Scientist: What are we designing against, and where does the starting binder sit?

Colleague: The target is a dynein light chain from Heterotrichida, a small subunit of the dynein motor complex. Everything we discuss here, poses and rankings alike, is computed; no assay has tested any of it.

Target sequence: MAADLSGVDYKKLTQGKTINKFSDMQAEVMNEAIEIVTSTIEKYTKSEALEISDATRFIKEQMDKSFGPSWHVCIGEGYSFDITSQKQNLLYMYYSGIYAILLWKC

Starting design, a 72-residue minibinder: SSLTLEDLELIIEAAAEHPDEPELDVELPGGTRLRLEIREVPHDDPDERYLRVTARDEDGAVVMVDFQWVPR

Colleague: In the model, the binder's first strand runs along the target's Tyr79 to Asp82, with Ser1 and Leu3 sharing backbone hydrogen bonds there. Its first helix rests Leu5, Leu8 and Ile12 on the target's Trp104. Its fourth strand puts Tyr50 near Lys60 and Glu61, and Asp57 on Tyr79. The fifth strand, residues 61 to 68, lies between the target's strand residues, such as Cys74 and Glu77, and its helix residues, such as Ile52, Thr56 and Lys60. This is the first working design.

Scientist: Trial 1 changes three neighbors on that fifth strand: Met64 to Val, Val65 to Met and Asp66 to Glu. What happens?

Colleague: The modelled interaction gets much stronger, so all three mutations are carried forward. Residues 64 and 65 trade places: Val64 now packs against the target's Ile52 and Thr56, while Met65 takes over Cys74. Asp66 had hydrogen-bonded to His72; Glu66 instead lies along Thr56, Arg57 and Lys60, and its backbone pairs with Val73. An acid beside two basic residues is plausibly favorable, but the three mutations came together, so the gain can't be divided among them.

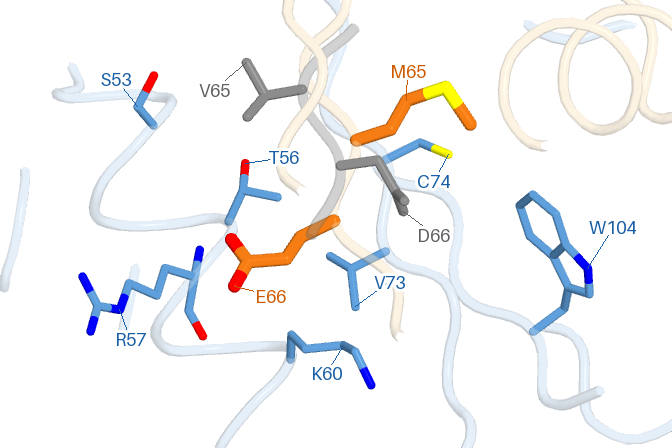
Close-up of Asp66 to Glu and Val65 to Met, old side chains gray and new ones orange, with the target's Ser53, Thr56, Arg57, Lys60, Val73, Cys74 and Trp104 in blue. Dashes in these pictures mark polar contacts in a single prediction; the discussion ignores those that don't recur across predictions.

Scientist: Trial 2 combines Tyr50 to Arg, Val62 to Ile and Gln68 to Asp. Where does that leave us?

Colleague: It ranks better, and the working design takes on all three. Arg50 still lies against the target's Lys60, an awkward like-charge neighbor, but it gains a salt bridge with Asp64. Asp68 mirrors it, forming a salt bridge with Lys60 while sitting near Asp64, and it also hydrogen-bonds to Ser70. Ile62 keeps the backbone pairing with Glu77. The new charge pairs probably help, though no single mutation is isolated.

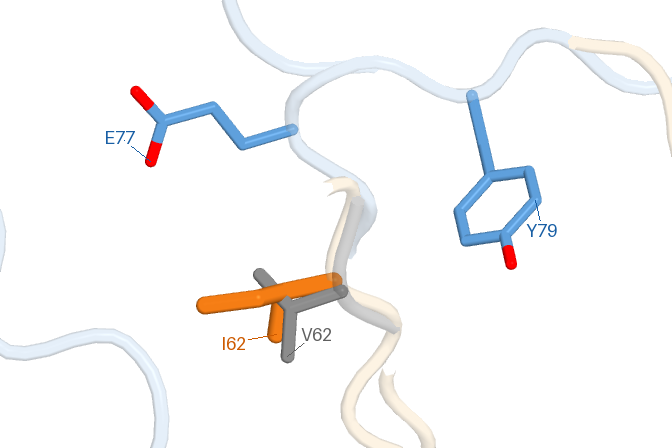
Close-up of Val62 to Ile, with the target's Glu77 and Tyr79.

Scientist: Trial 3 takes Arg50 to Tyr, Ala61 to Met and Glu66 to Gly. How does it compare?

Colleague: It comes out far behind in the prediction, and the working design stays put. The model no longer settles on a pose it trusts, so there are no new contacts to read. What the working design had at these positions was Arg50's salt bridge with Asp64, Ala61 against Gly78 and Tyr79, and Glu66 along Arg57 and Lys60. Two charged side chains disappear at once, which may be part of the cost.

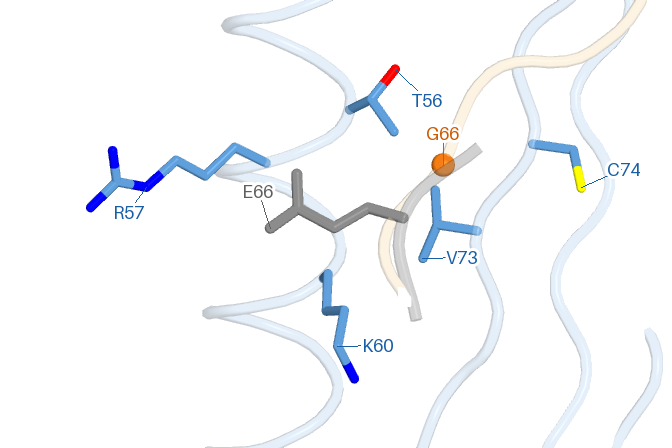
Close-up of Glu66 to Gly, the variant laid onto the earlier design's pose, with the target's Thr56, Arg57, Lys60, Val73 and Cys74.

Scientist: Trial 4 is made of close relatives: Leu8 to Ile, Asp57 to Glu and Ile62 to Val. Does the design notice?

Colleague: Very much: it ranks far worse, and none of the three is kept. Leu8 had packed on the target's Phe81 and Trp104, Asp57 had hydrogen-bonded to Tyr79, and Ile62 had paired with Glu77 through its backbone. The variant has no dependable pose. Each swap preserves the general chemistry, so the contacts don't explain so large a drop.

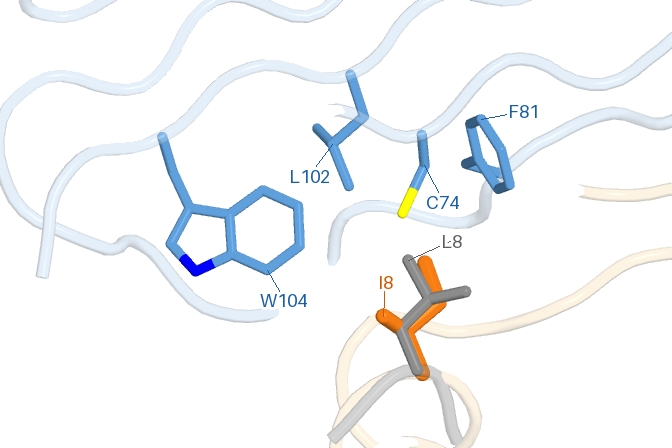
Close-up of Leu8 to Ile, with the target's Cys74, Phe81, Leu102 and Trp104.

Scientist: Trial 5 returns to the helix with Leu8 to Ala, and adds Phe67 to Ile and Asp68 to Ala. The result?

Colleague: The modelled interaction gets far weaker, so the working design is unchanged. Leu8 covers Phe81 and Trp104, Phe67 packs on His72, and Asp68 holds Lys60 and Ser70. Again the placement is too uncertain to show what replaces them. All three new side chains are smaller, and the likely loss is packing, plus one charge pair.

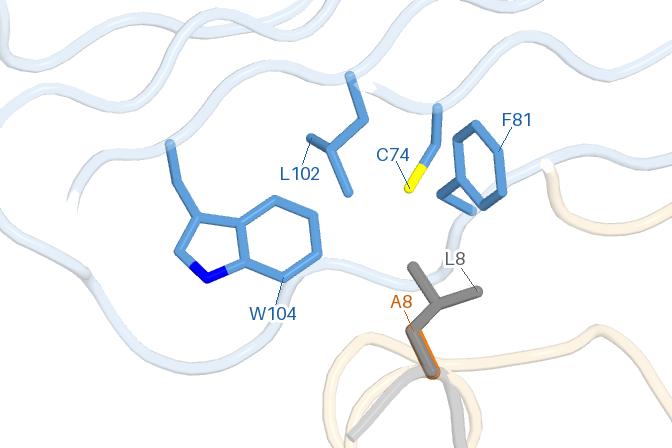
Close-up of Leu8 to Ala, the variant laid onto the earlier design's pose, with the target's Cys74, Phe81, Leu102 and Trp104.

Scientist: Trial 6 tries Arg50 to Tyr, Glu66 to Asn and Asp68 to Gln. What do the predictions say?

Colleague: It underperforms by a wide margin in silico and isn't adopted. This time there is a pose to inspect. Tyr50 packs on the target's Arg57 and Lys60 and hydrogen-bonds to Glu61, but Asn66 has moved to Cys74 and Gln68 finds no lasting partner. Val64 and Met65 also swap neighbors, Val64 now meeting Cys74 and Met65 meeting Ile52 and Thr56. Ser1 loses its backbone pairing with Ser80. Removing three charges from a charged patch is a reasonable suspect.

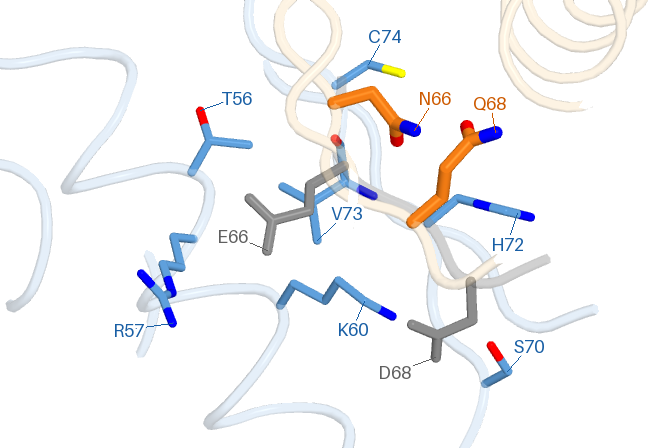
Close-up of Glu66 to Asn and Asp68 to Gln, with the target's Thr56, Arg57, Lys60, Ser70, His72, Val73 and Cys74.

Scientist: Trial 7 stays on the fifth strand: Ala61 to Glu, Val64 to Thr and Met65 to Leu. Better or worse?

Colleague: Far worse in the ranking; the working design carries on without them. Ala61 had sat against Gly78 and Tyr79, Val64 against Ile52 and Thr56, and Met65 against Cys74. No reliable pose replaces that arrangement. Glutamate and threonine bring polarity to positions that had been packing, which may hurt, but the trio can't be separated.

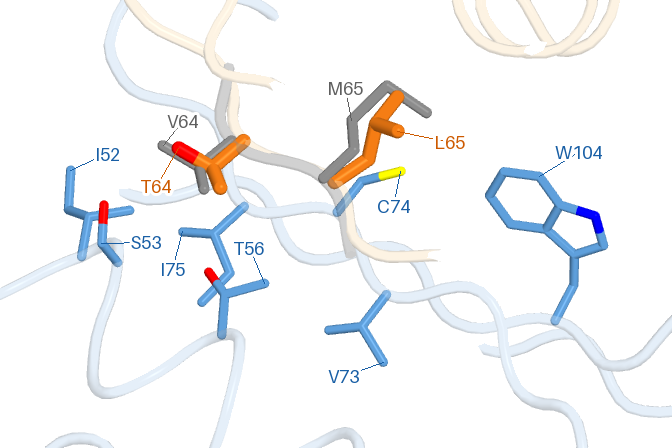
Close-up of Val64 to Thr and Met65 to Leu, the variant laid onto the earlier design's pose, with the target's Ile52, Ser53, Thr56, Val73, Cys74, Ile75 and Trp104.

Scientist: In trial 8 the mutations are Leu3 to Ala, Glu66 to Lys and Asp68 to Val. How does that fare?

Colleague: It falls far behind in the prediction, and the working design stands. Leu3 had packed on Tyr79 and Phe81, while Glu66 and Asp68 both faced the target's basic residues. The model can't place the variant with confidence. Lysine at 66 would put a positive charge near Arg57 and Lys60, so repulsion is a fair inference for part of the loss.

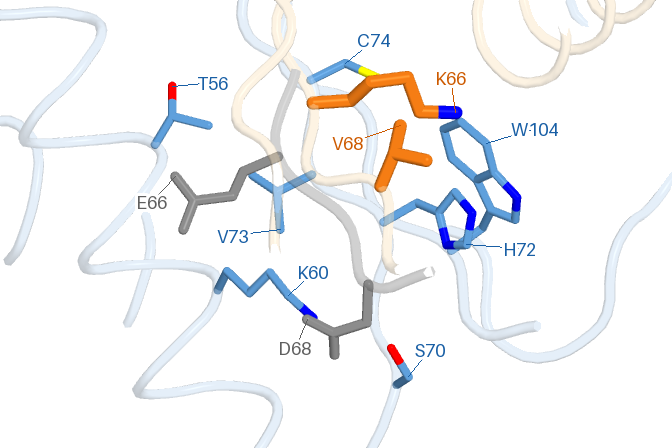
Close-up of Glu66 to Lys and Asp68 to Val, the variant laid onto the earlier design's pose, with the target's Thr56, Lys60, Ser70, His72, Val73, Cys74 and Trp104.

Scientist: Trial 9 goes larger at the same first-strand position, Leu3 to Trp, with Asp57 to Leu and Val63 to Thr. What changes?

Colleague: The modelled interaction becomes much weaker, and nothing is carried forward. Trp3 keeps its backbone bonds to Ser80 and Asp82 and still packs on Phe81, but it leaves Tyr79. Leu57 has no steady contact where Asp57 had hydrogen-bonded to Tyr79. Thr63 gives up Gly76, Tyr79 and Phe81 for Cys74. All three positions lose the target's Tyr79, which probably matters.

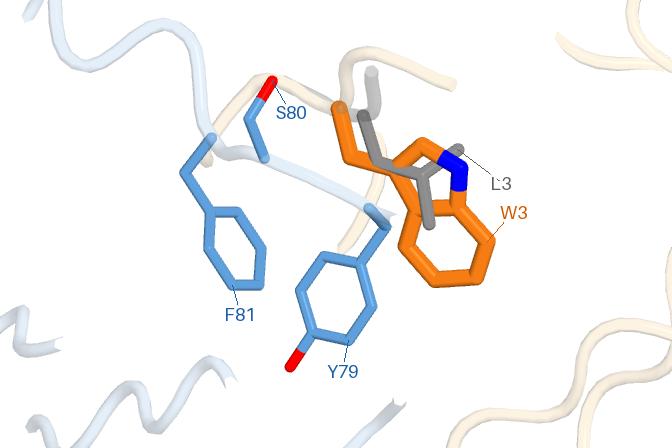
Close-up of Leu3 to Trp, with the target's Tyr79, Ser80 and Phe81.

Scientist: Trial 10 is a single mutation on the helix, Leu5 to Phe. Does the ring make a difference?

Colleague: Hardly any: the prediction holds level, so the working design keeps leucine. Leu5 packs on Lys87 and Trp104. Phe5 reaches those and also Ile83, Ser85, Leu90 and Leu102, while Ile12 lets go of His72. The larger aromatic side chain finds more neighbors, yet the contacts don't say why that brings no advantage.

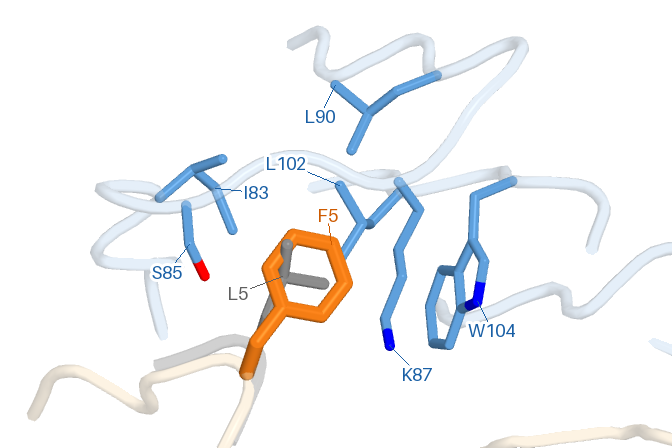
Close-up of Leu5 to Phe, with the target's Ile83, Ser85, Lys87, Leu90, Leu102 and Trp104.

Scientist: Trial 11 is also a single mutation, Glu9 to Lys, further along the helix. What is the effect?

Colleague: It ranks far worse, and Glu9 stays. Glu9 forms a salt bridge with the target's Lys87, which a lysine cannot do. The variant's pose isn't trustworthy, however, so whether that one lost pair accounts for such a large drop remains open.

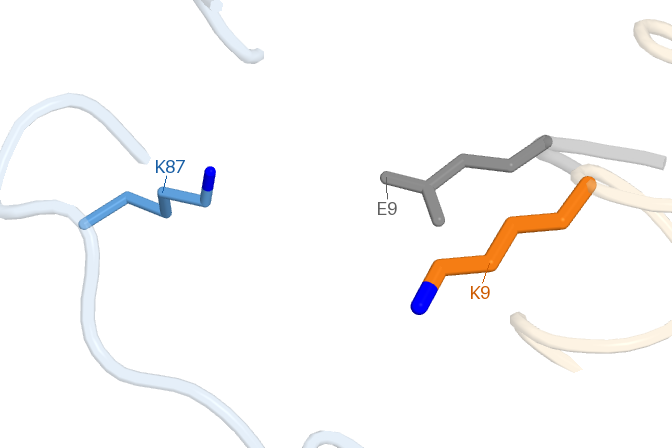
Close-up of Glu9 to Lys, with the target's Lys87.

Scientist: Trial 12 tests Leu8 to Phe by itself. Is an aromatic accepted there?

Colleague: No, it underperforms badly in silico, and the working design keeps Leu8. The leucine's contacts with Phe81 and Trp104 give way to a placement the model doesn't trust. With isoleucine and alanine also in losing combinations, the site seems particular about size and shape, and phenylalanine is probably too bulky for it.

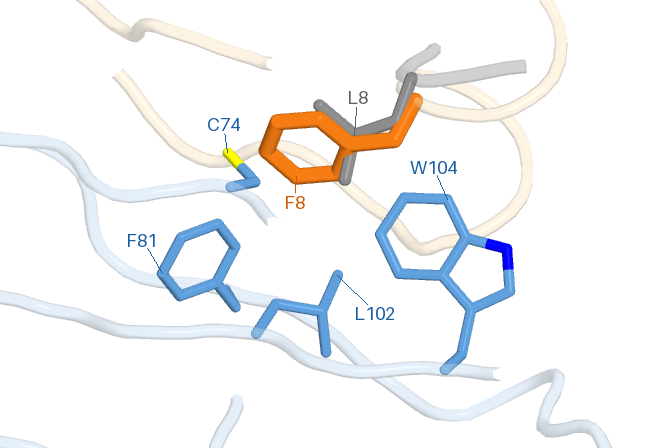
Close-up of Leu8 to Phe, with the target's Cys74, Phe81, Leu102 and Trp104.

Scientist: Trial 13 isolates position 66, with Glu66 to Arg. What comes of it?

Colleague: The interaction is predicted to be far weaker, and the mutation is dropped. Glu66 lies along the target's Arg57 and Lys60; arginine would bring a third positive charge. No confident arrangement emerges. Like-charge repulsion is the simplest inference, and here no companion mutation confuses the matter.

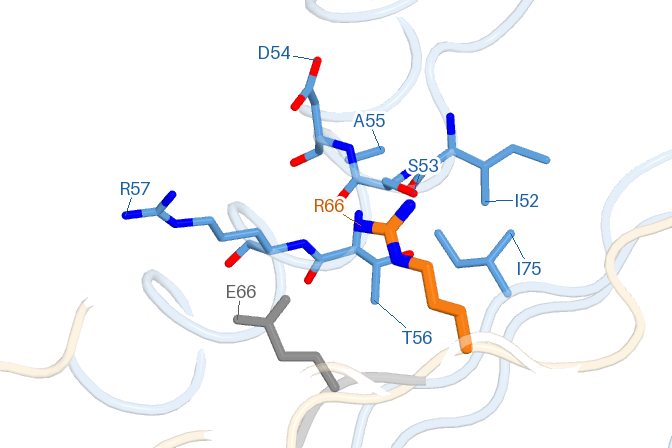
Close-up of Glu66 to Arg, the variant laid onto the earlier design's pose, with the target's Ile52, Ser53, Asp54, Ala55, Thr56, Arg57 and Ile75.

Scientist: Trial 14 makes three mild swaps near the start of the chain: Ser2 to Thr, Glu6 to Gln and Ile12 to Leu. And the outcome?

Colleague: Well behind the working design, which remains as it was. Ser2 only grazes the stretch from Tyr79 to Asp82, and Glu6 only brushes Ser85. Ile12 does more, packing on His72 and Trp104. The variant yields no firm pose, and these contacts don't explain why such modest changes cost so much.

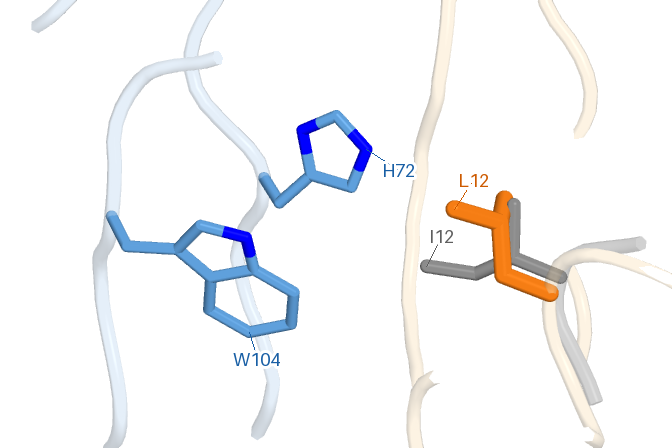
Close-up of Ile12 to Leu, the variant laid onto the earlier design's pose, with the target's His72 and Trp104.

Scientist: Trial 15 moves to the fourth strand, with Arg52 to Gln alone. What does the model make of it?

Colleague: It ranks better, and Gln52 joins the working design. Arg52 merely packed on the target's Ser53. Gln52 still does, and its side chain also hydrogen-bonds to Ser53, including that residue's backbone. Nearby, the binder's Val41 picks up contact with Arg57. An uncharged polar side chain suits a serine well, and this gain belongs to one mutation.

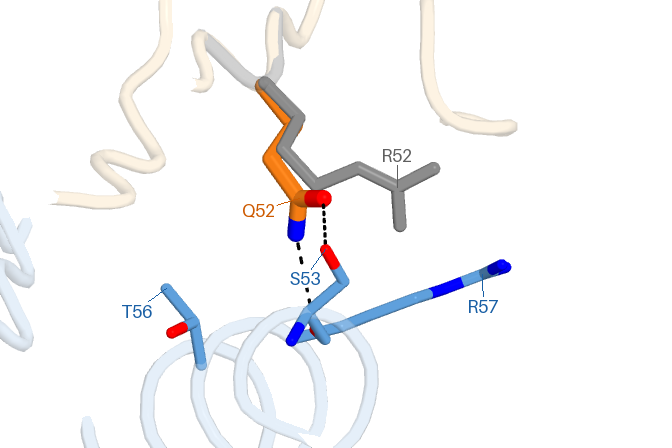
Close-up of Arg52 to Gln, with the target's Ser53, Thr56 and Arg57.

Scientist: Trial 16 builds on that with Ala61 to Met, Met65 to Val and Glu66 to Met. Where does it land?

Colleague: Far behind in the prediction, so the working design from trial 15 continues. Ala61's contact with Gly78 and Tyr79, Met65's with Cys74 and Glu66's with Arg57 and Lys60 are all put at risk, and the pose is unreliable. Methionine at 66 cannot answer the basic pair with a charge, a likely contributor among three.

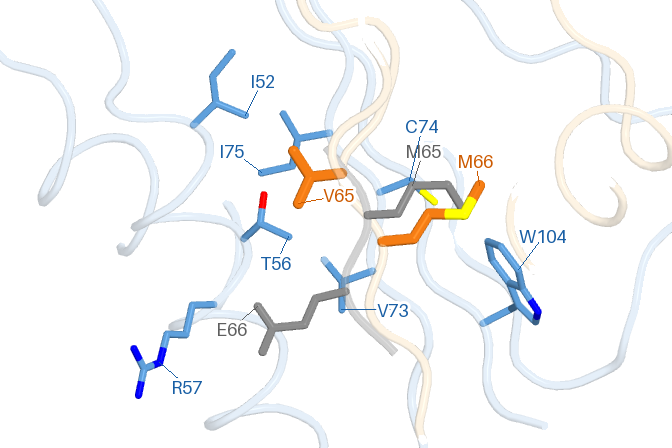
Close-up of Met65 to Val and Glu66 to Met, the variant laid onto the earlier design's pose, with the target's Ile52, Thr56, Arg57, Val73, Cys74, Ile75 and Trp104.

Scientist: Trial 17 repeats Glu9 to Lys, now with Gln52 in place. Same answer as before?

Colleague: A different one: the ranking is essentially unchanged, and the working design keeps Glu9. Lys9 gives up the salt bridge with Lys87 and just touches Gln88. So in this background that salt bridge looks dispensable. The contacts don't show why the same mutation did so badly in trial 11, and the earlier drop deserves caution.

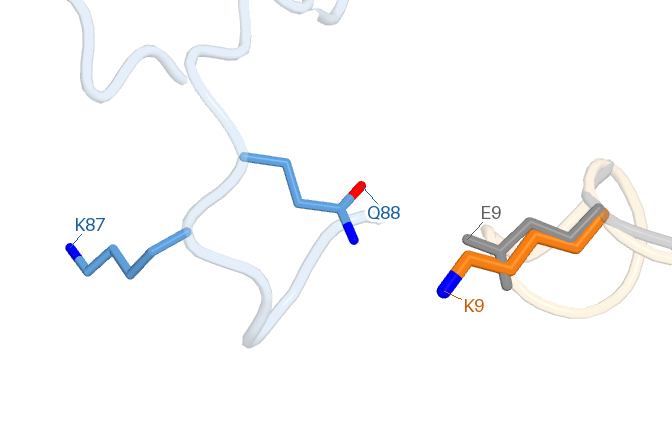
Close-up of Glu9 to Lys, with the target's Lys87 and Gln88.

Scientist: Trial 18 puts a greasy side chain at 66, Glu66 to Leu, on its own. Does that work?

Colleague: The modelled interaction gets far weaker, and Glu66 is retained. Leucine is hydrophobic and has no charge to offer Arg57 and Lys60, which probably explains the loss. The model finds no trustworthy pose for it.

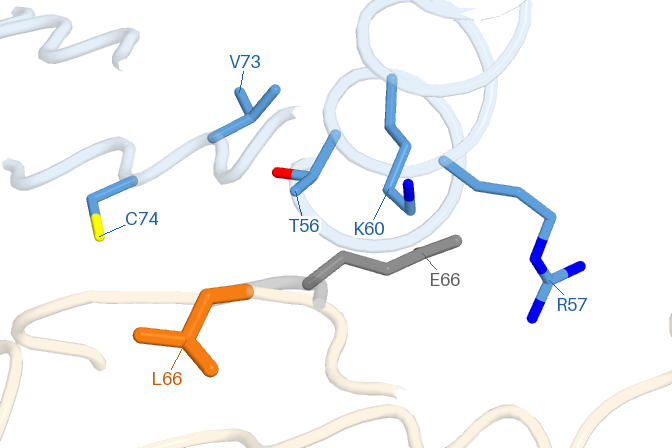
Close-up of Glu66 to Leu, with the target's Thr56, Arg57, Lys60, Val73 and Cys74.

Scientist: Trial 19 joins Arg50 to Tyr, Val64 to Met and Asp68 to Gln. How does it rank?

Colleague: Far worse, so it is set aside. Tyr50 packs on Arg57 and Lys60 but has no salt bridge with Asp64, and Gln68 only skims Lys60. Met64 turns to Cys74, pushing Met65 toward Ile52 and Ser53, and Gln52 loses its bond to Ser53's backbone. Losing both charge pairs is a plausible cause, though the change at 64 is mixed in.

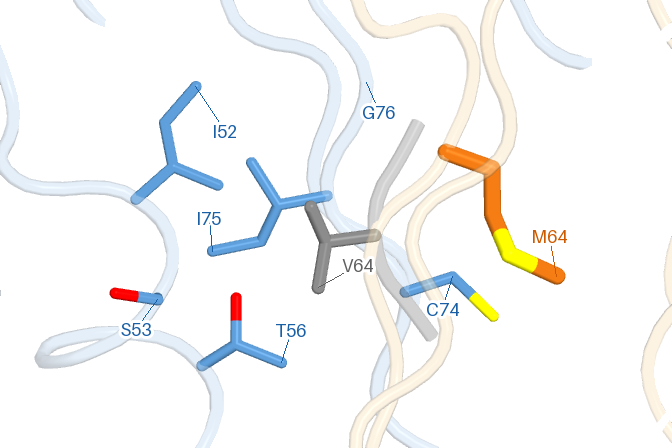
Close-up of Val64 to Met, with the target's Ile52, Ser53, Thr56, Cys74, Ile75 and Gly76.

Scientist: So which design finishes on top?

Colleague: The one from trial 15, which is predicted to be far better than the start. It carries seven mutations: Tyr50 to Arg, Arg52 to Gln, Val62 to Ile, Met64 to Val, Val65 to Met, Asp66 to Glu and Gln68 to Asp.

Final design: SSLTLEDLELIIEAAAEHPDEPELDVELPGGTRLRLEIREVPHDDPDERRLQVTARDEDGAIVVMEFDWVPR

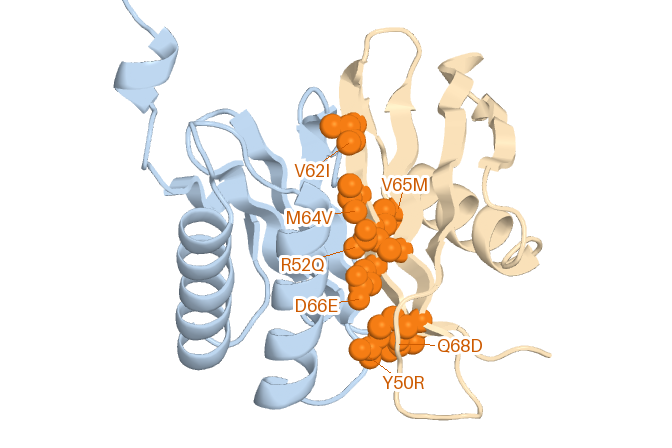
The whole final complex, target pale blue and binder pale orange, with the side chains that differ from the start as orange spheres.

Scientist: What does this target want from a binder, then?

Colleague: The predictions favor matching charge around the target's Arg57, Lys60 and Asp64. Position 66 is the clearest case: keep glutamate, since arginine and leucine each fail alone, and glycine, asparagine, lysine and methionine fail in combinations. Arginine at 50 and aspartate at 68 look like good partners for Asp64 and Lys60, but they were only ever tested in company.

Position 52 favors glutamine, which can hydrogen-bond to Ser53. On the helix, position 8 wants leucine against Phe81 and Trp104; phenylalanine fails alone. Position 5 is more forgiving, taking leucine or phenylalanine about equally. Glutamate at 9 appears optional in the final design, with conflicting evidence from earlier.

Elsewhere the advice is more tentative, because the mutations came in groups. Leucine at 3, aspartate at 57 and valine at 63 serve the surface around Tyr79. Alanine at 61 is best left small and uncharged. Valine at 64 facing Ile52 and Thr56, with methionine at 65 facing Cys74, is the favored arrangement. Avoid positive or greasy side chains at 66, and be wary of stripping charge from 50 and 68.